How does a protein get a grip on a surface where flat rings and small hydrocarbon side chains lie among charged and polar groups? Nonpolar patches need to be covered closely, yet any polar group buried along the way needs a partner to replace its water. That is the problem posed by our target, a NifU family protein from Actinomycetes.

Here is the target: MSEQSLAPIPMHPEPVSHDSLALRWVIPAGLIPCGVPVALPRPLAELFDEGLLVKALVEESAIWLWIGEGQSWSTLGVQVRSALGESLRHLDQWRIESDDETVLNLVATGVLDGPVGDVIRSHGGCVELACVTGNTVTVRMSGACSSCPAIGFTLRNRIEQEIRRRYSSLDKVLAA

And here is our starting binder, a nanobody: EVQLVESGGGLVQAGGSLRLSCVASGITIESDWMAWYRQPPGNERDWVATIVGSLIDYADSVKGRFTVSRDNAKNTLYLQMNSLEPEDTATYYCWDISNRIWGQGTLVTVSS

Folding the sequences together gives this model.
Amino acid sequence: MSEQSLAPIPMHPEPVSHDSLALRWVIPAGLIPCGVPVALPRPLAELFDEGLLVKALVEESAIWLWIGEGQSWSTLGVQVRSALGESLRHLDQWRIESDDETVLNLVATGVLDGPVGDVIRSHGGCVELACVTGNTVTVRMSGACSSCPAIGFTLRNRIEQEIRRRYSSLDKVLAA
Amino acid sequence: EVQLVESGGGLVQAGGSLRLSCVASGITIESDWMAWYRQPPGNERDWVATIVGSLIDYADSVKGRFTVSRDNAKNTLYLQMNSLEPEDTATYYCWDISNRIWGQGTLVTVSS
Repeated sequence: MSEQSLAPIPMHPEPVSHDSLALRWVIPAGLIPCGVPVALPRPLAELFDEGLLVKALVEESAIWLWIGEGQSWSTLGVQVRSALGESLRHLDQWRIESDDETVLNLVATGVLDGPVGDVIRSHGGCVELACVTGNTVTVRMSGACSSCPAIGFTLRNRIEQEIRRRYSSLDKVLAA
Repeated sequence: EVQLVESGGGLVQAGGSLRLSCVASGITIESDWMAWYRQPPGNERDWVATIVGSLIDYADSVKGRFTVSRDNAKNTLYLQMNSLEPEDTATYYCWDISNRIWGQGTLVTVSS
């Protein structure tokens, strides 16, 4: 049975709030270790060598890829998707250095800028990432949601649930 | 003044079909990365399909039943939905990934 007869690894891009150079590529959980890639299969490595990709980060069920300044996903999207798909067929060639605080920071920022954050903002509130220490995330809530402890507790629990869905080692979410 | 406008949603019986349209204005979508997402009532927005040029990918839950196509002369993205199930009930959004623009959505309700 040839490699070409195997089902392709499922993946699709998801939006990244306020960063037009990044796409979050959803992939099956656990394919590659979380952290910062320091070695990549040739198809992706070549895109980095050419300056078309400039950054990558791996979370539990997604890989983030940043294209270079002056580039657009409309121009590079097919090429990057193809290179990522082929690179995922060579999992033994990935080398990832662990960087838990960087990964958690990215995940937390994404959650706060995403649908959970949208709910908070729709009620006149504001939520910001204050810091990440180890596996603990501290957020700062302000506006309408900061004046009602019951609403604040509920919203913090929703934030914690969403972060834990993407970062399973999360200890807790604290309020600053 | 750039916008995407979805249409074609409505009430349909299980097993039925609908075709959704996403008309772009202020931009040309011919070579853009485009996607369909849906948001079931009370739930998060789910990925349905992505199209880039001739490359089209579908979520497992809709594969074989839904078809994405693009009409460049009309600057329109389509989602043909066949064999609809009650679980397909959602507000459907088109998304231009290249320009990072969402449409306002069109509601599809599938009754049993």

Every structure and every verdict on binding you will hear comes from computation, not measurement. Numbering is sequential along each chain, with no antibody scheme.

In the starting model, the binder's W33 lies between a target strand carrying P13 and a helix carrying G77 and R81. From the framework, the binder's Y37 hydrogen-bonds to the backbone of P13, and its W47 rests on the target's H12. A script chooses the substitutions, always in the binder, and each variant is compared with the parent sequence, the best design so far.

We begin with D32G/L55K/S98G. D32, in CDR1, has no steady contact; L55, in CDR2, grazes the target's R81; S98, in CDR3, rests on its S74. The predicted grip stays about as it was. G98 only brushes S74, and K55 lies against R81, positive beside positive. Small gains elsewhere, including a salt bridge from the binder's E44 to the target's R158, may offset that repulsion. The parent stays.

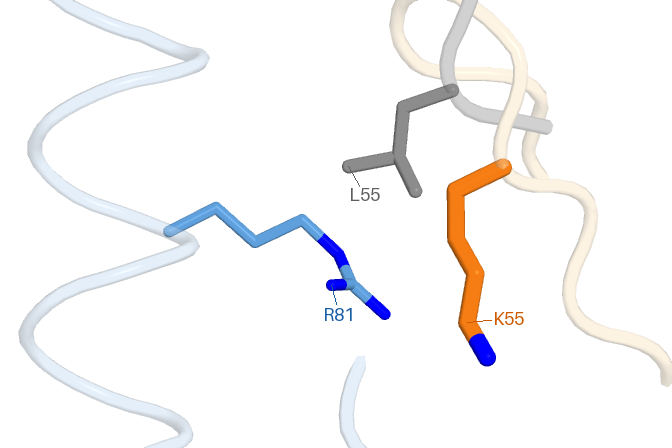
L55K beside the target's R81, with the old side chain gray, the new one orange and target residues blue. Dashes in these pictures mark polar contacts in a single prediction; a bond that most other predictions lack is treated as absent in the text.

Next is S31P/D57R/R100N. S31 has no steady partner, D57 in CDR2 forms a salt bridge with the target's R81, and R100 in CDR3 hydrogen-bonds to the backbone of V16 and leans on S20 in a target loop. If I had to sum up the prediction, it'd be much worse. No reliable pose emerges, but a plausible culprit is R57, which would face R81 with a like charge.

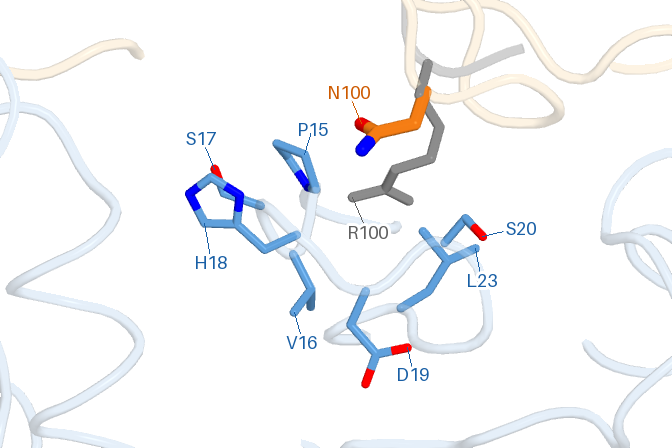
R100N with the target's V16, S20 and neighbouring residues.

T50A/D57H/R100S changes the same salt bridge and loop contact, along with T50 in CDR2, which grazes the target's P13. Here the predicted bond is far weaker than in the parent sequence. The model cannot place the binder with confidence. Histidine offers R81 no negative charge, and serine has little of arginine's reach; either could matter.

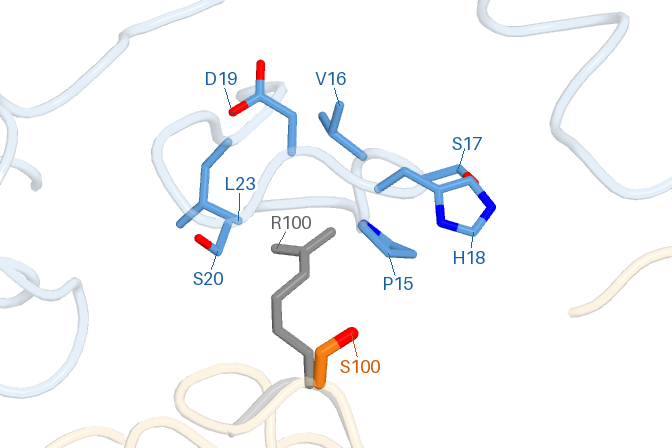
R100S laid onto the earlier design's pose, near the target's V16 and S20.

Now the binder is altered by D57N/R100F, replacing just the partners of R81 and of the V16 backbone. Its modelled grip is greatly loosened, and the pose is uncertain. Asparagine keeps aspartate's shape without its charge, while phenylalanine's ring cannot donate a conventional hydrogen bond. We can't apportion the damage between them.

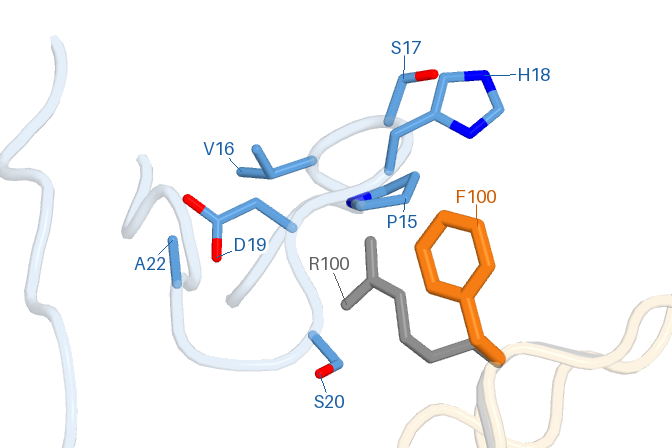
R100F laid onto the earlier design's pose, near the target's V16, S20 and A22.

Take S31Q/W95F/R100Q. Besides the unengaged S31 and the loop-binding R100, this changes W95 in CDR3, which lies against the target's E14 and P15. In a word, the prediction is worse. There is no trustworthy pose to inspect, though a smaller ring at 95 might cover P15 less well.

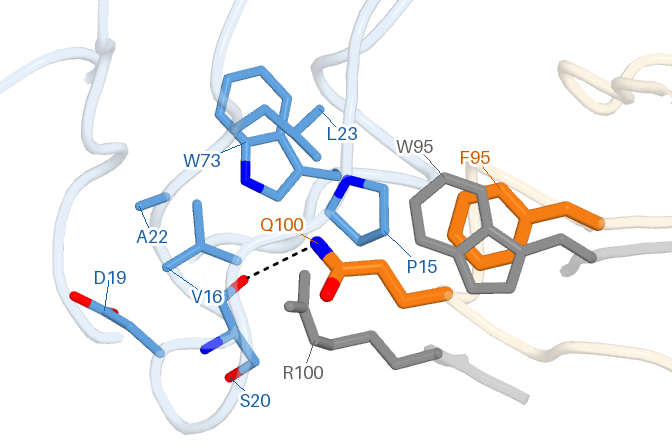
R100Q and W95F near the target's P15, V16, S20 and L23.

D32N/D57Y/R100M replaces the idle D32 and, again, the partners of R81 and V16. In this variant the computed bond is far weaker than the parent's, with no settled pose. Every large loss so far removes D57, which suggests the salt bridge matters, but each also changes R100.

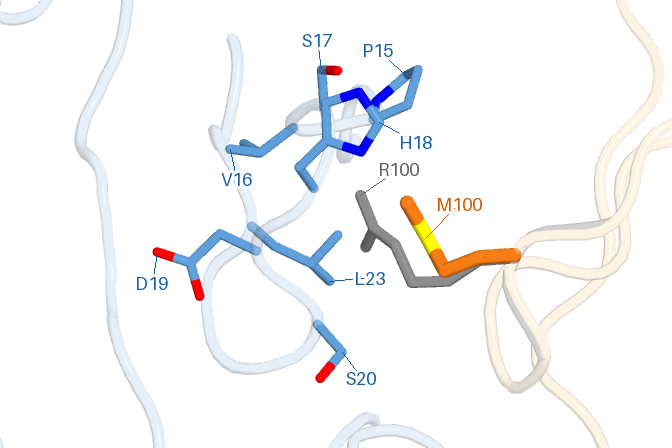
R100M laid onto the earlier design's pose, near the target's V16 and S20.

Consider D32R/W33F/R100Q. D32 touches nothing steadily, W33 in CDR1 contacts the target's P13, W25, G77 and R81, and R100 holds the loop at V16 and S20. The predicted grip tightens. F33 gives up R81, keeps the rest and adds L23 and W73, while the binder's T50 settles onto P13. R32 grazes S74, and Q100 keeps S20 but loses the hydrogen bond, so arginine is evidently dispensable there. The smaller ring may sit better in this nonpolar hollow, though no substitution is isolated. All three enter the parent sequence.

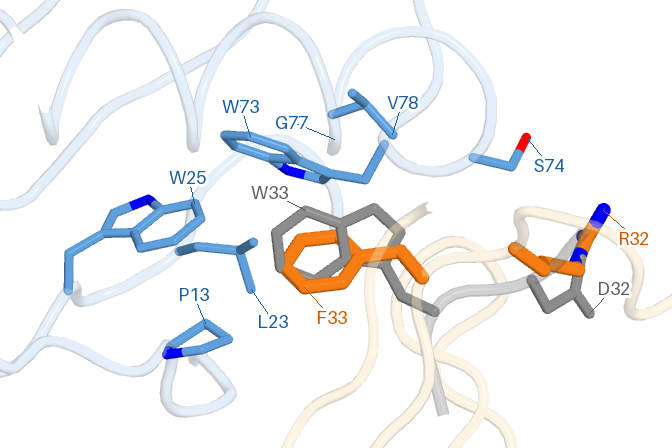
W33F and D32R with the target's P13, L23, W25, W73, S74 and G77.

On that background comes W95D/S98A/Q100F, all in CDR3. W95 covers the target's P15, S98 meets W73 and S74, and Q100 meets S20. My summary of this prediction is much worse. No dependable pose results. Trading a broad ring for a carboxylate probably uncovers P15 and puts charge against a nonpolar surface.

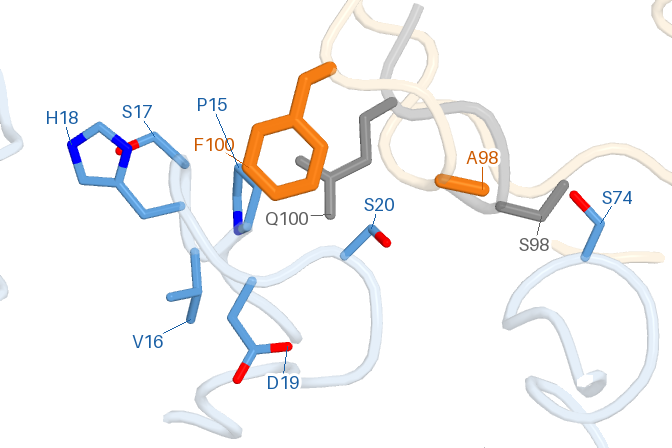
Q100F and S98A near the target's V16, S20 and S74.

F33W/T50F/G53R changes the ring in the hollow, the threonine on the target's P13, and a CDR2 glycine that skims its V78. The bond is expected to be far weaker than in the parent sequence. The binder finds no convincing position. All three side chains grow, so crowding is a reasonable guess, although tryptophan did fit in the starting design.

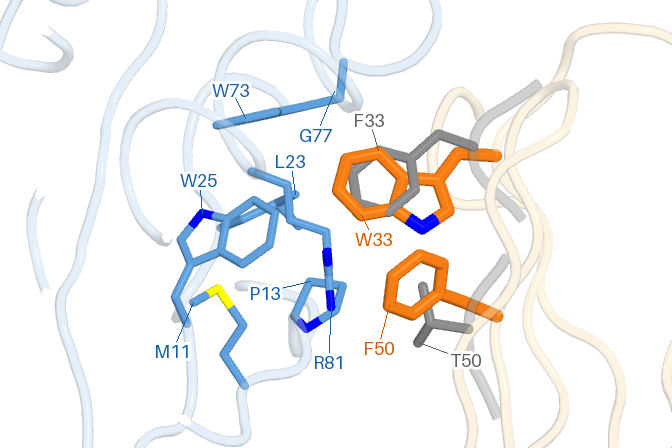
F33W and T50F near the target's P13, W25, W73 and R81.

Then we have R32Y/V52I/S98T. R32 brushes the target's S74, V52 in CDR2 lies along the helix at G77, V78 and R81, and S98 meets W73 and S74. The modelled grip is essentially unchanged. Y32 still only brushes S74; I52 gains P13 and W25 but loses G77; T98 loses W73. Gains and losses may cancel, and we keep the parent.

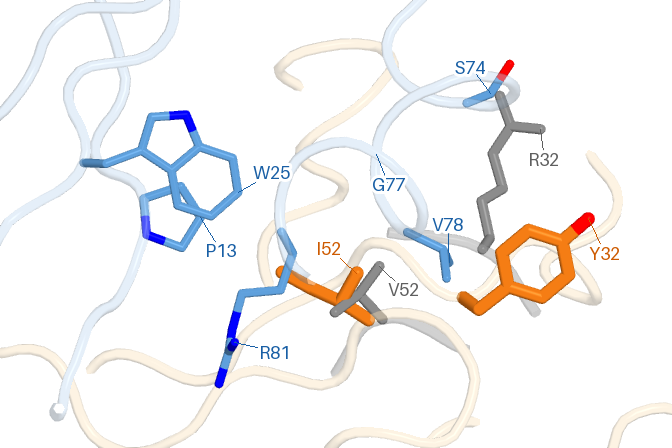
V52I and R32Y with the target's P13, W25, S74, V78 and R81.

In I29V/S31D/I97A, the CDR1 residues are peripheral: I29 has no steady contact and S31 skims the target's V78. I97, in CDR3, presses on its L23. The word for this prediction is better. V29 remains unengaged, D31 grazes S74 and A97 grazes W73, which hardly explains a gain. The binder's Q100 does acquire a hydrogen bond to the backbone of the target's A22, so perhaps less bulk at 97 lets CDR3 settle. This becomes the parent sequence.

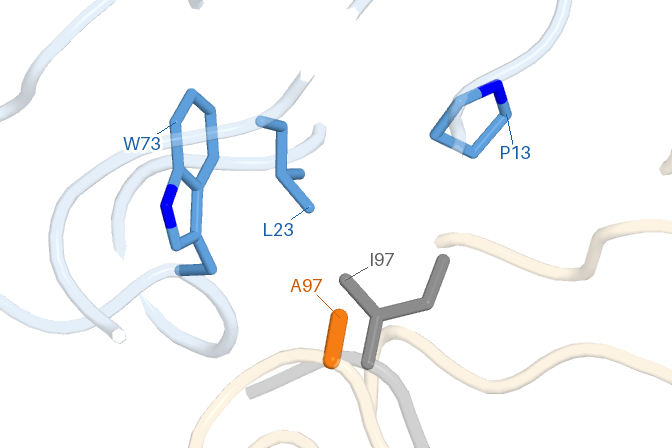
I97A with the target's P13, L23 and W73.

G53S/D57N alters the glycine beside the target's V78 and the aspartate paired with R81. The predicted bond is far weaker than the parent's. This time we have a pose: S53 still skims V78, and N57 hydrogen-bonds to R81. Position 100 is untouched, which strengthens the inference that a neutral hydrogen bond cannot replace the charge pair. Still, losing glycine's backbone freedom could contribute.

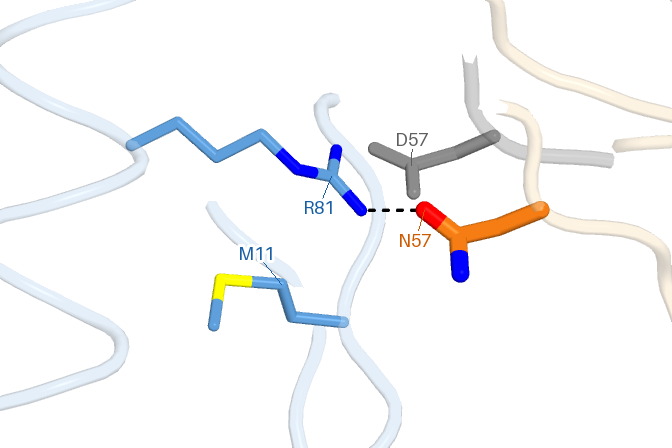
D57N with the target's R81 and M11.

The binder is now altered by V52I/S98G. In this parent, V52 contacts the target's G77 and V78, while S98 hydrogen-bonds to S72 and rests on S74. The computed grip tightens. I52 extends to R81, and G98 gives up the hydrogen bond, only brushing both serines. Isoleucine's extra carbon may fill space along the helix. But each substitution appeared earlier in a neutral variant, so context seems to matter. Both are carried forward.

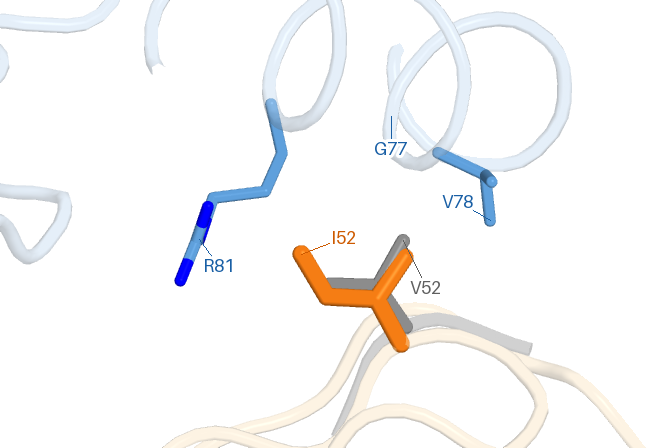
V52I against the target's G77, V78 and R81.

I52V/G53T/Q100S changes that helix contact, the glycine near the target's V78, and Q100, now hydrogen-bonded to the backbone of its S20. Summed up in a word, the prediction is worse. V52 retains only V78, T53 merely grazes it, and S100 touches S20 without the hydrogen bond. The two shortened side chains probably lack the reach.

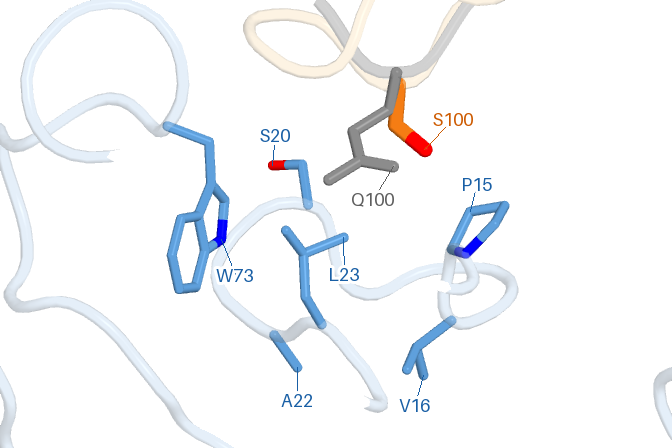
Q100S with the target's V16, S20, A22 and L23.

F33R/I52Y/A97F replaces the ring in the hollow, the isoleucine on the helix, and the alanine grazing the target's W73. Here the modelled bond is far weaker than in the parent sequence, and no credible pose appears. Arginine would bring charge into nonpolar surroundings, and the two new rings may lack room.

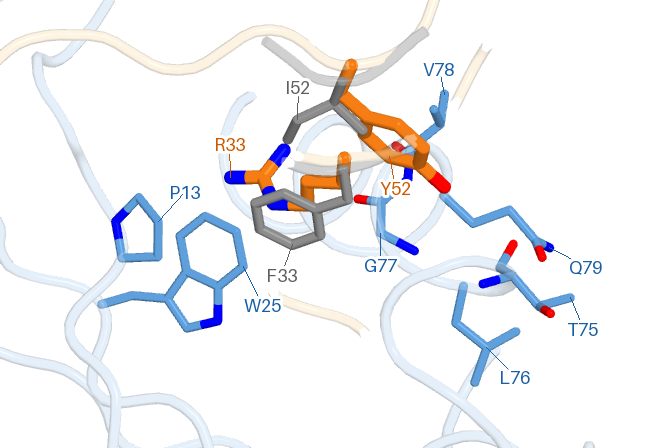
F33R and I52Y laid onto the earlier design's pose, near the target's P13, W25, G77 and V78.

With F33W/D57P/A97I, we change the hollow's occupant, the partner of the target's R81, and the alanine near W73. The predicted grip loosens sharply, leaving the pose in doubt. W33 and I97 were both tolerated at the start, so I suspect P57, which removes the charge and constrains the backbone.

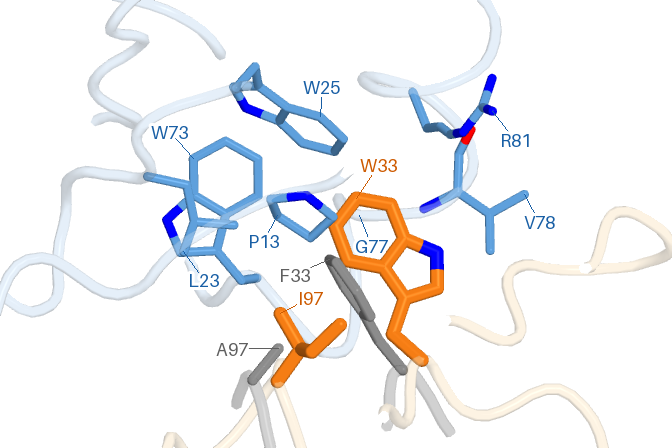
F33W and A97I near the target's P13, L23, W25 and W73.

F33A/G98N/Q100F alters the ring against the target's P13 and W25, the glycine near S72 and S74, and the glutamine bonded to S20. My verdict from the prediction is much worse. Without a firm pose I can only infer that alanine leaves the hollow empty and phenylalanine forfeits the hydrogen bond.

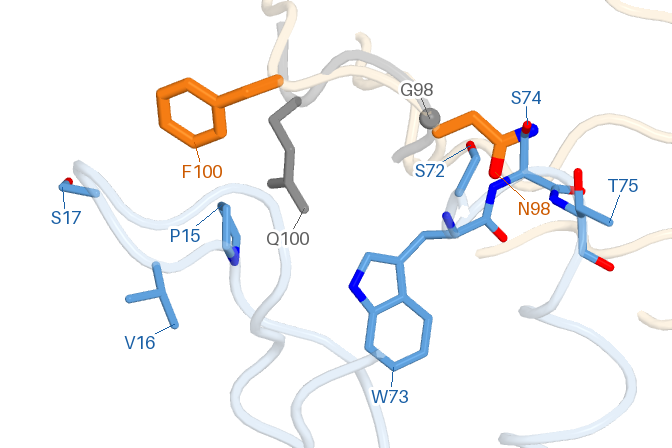
Q100F and G98N laid onto the earlier design's pose, near the target's V16, S72 and S74.

The best design, then, carries I29V/S31D/D32R/W33F/V52I/I97A/S98G/R100Q: EVQLVESGGGLVQAGGSLRLSCVASGITVEDRFMAWYRQPPGNERDWVATIIGSLIDYADSVKGRFTVSRDNAKNTLYLQMNSLEPEDTATYYCWDAGNQIWGQGTLVTVSS

It is predicted to bind far better than the start, although confidence in its interface is only moderate.

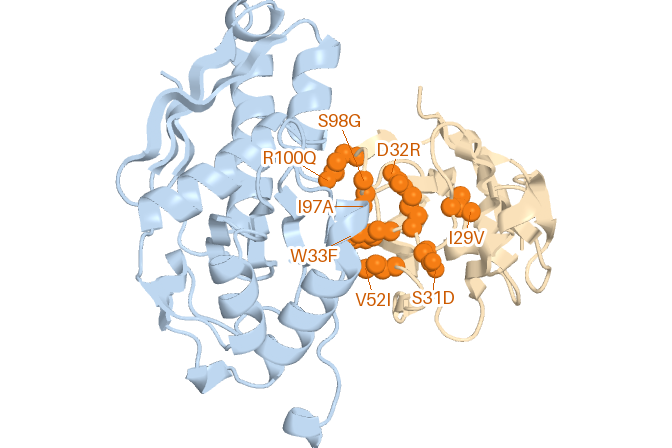
The final complex, with the target pale blue, the binder pale orange and side chains that differ from the start as orange spheres.

So what does this target want? Remembering that substitutions always came in groups, the predictions favor a negative charge at binder position 57, facing the target's R81: every replacement of D57 accompanies a large loss. They favor an aromatic ring at 33, preferably phenylalanine, among the target's P13, L23, W25, W73 and G77, and a branched nonpolar side chain at 52 along the helix. They favor tryptophan at 95 over the target's P15, a polar side chain such as glutamine at 100 that can reach the backbone around S20, and small residues at 53, 97 and 98. The binder's Y37 and W47 keep their contacts with P13 and H12, but go untested. What the predictions counsel against is neutralizing or reversing the charge at 57, emptying the hollow or putting charge in it, and crowding its rim with large side chains.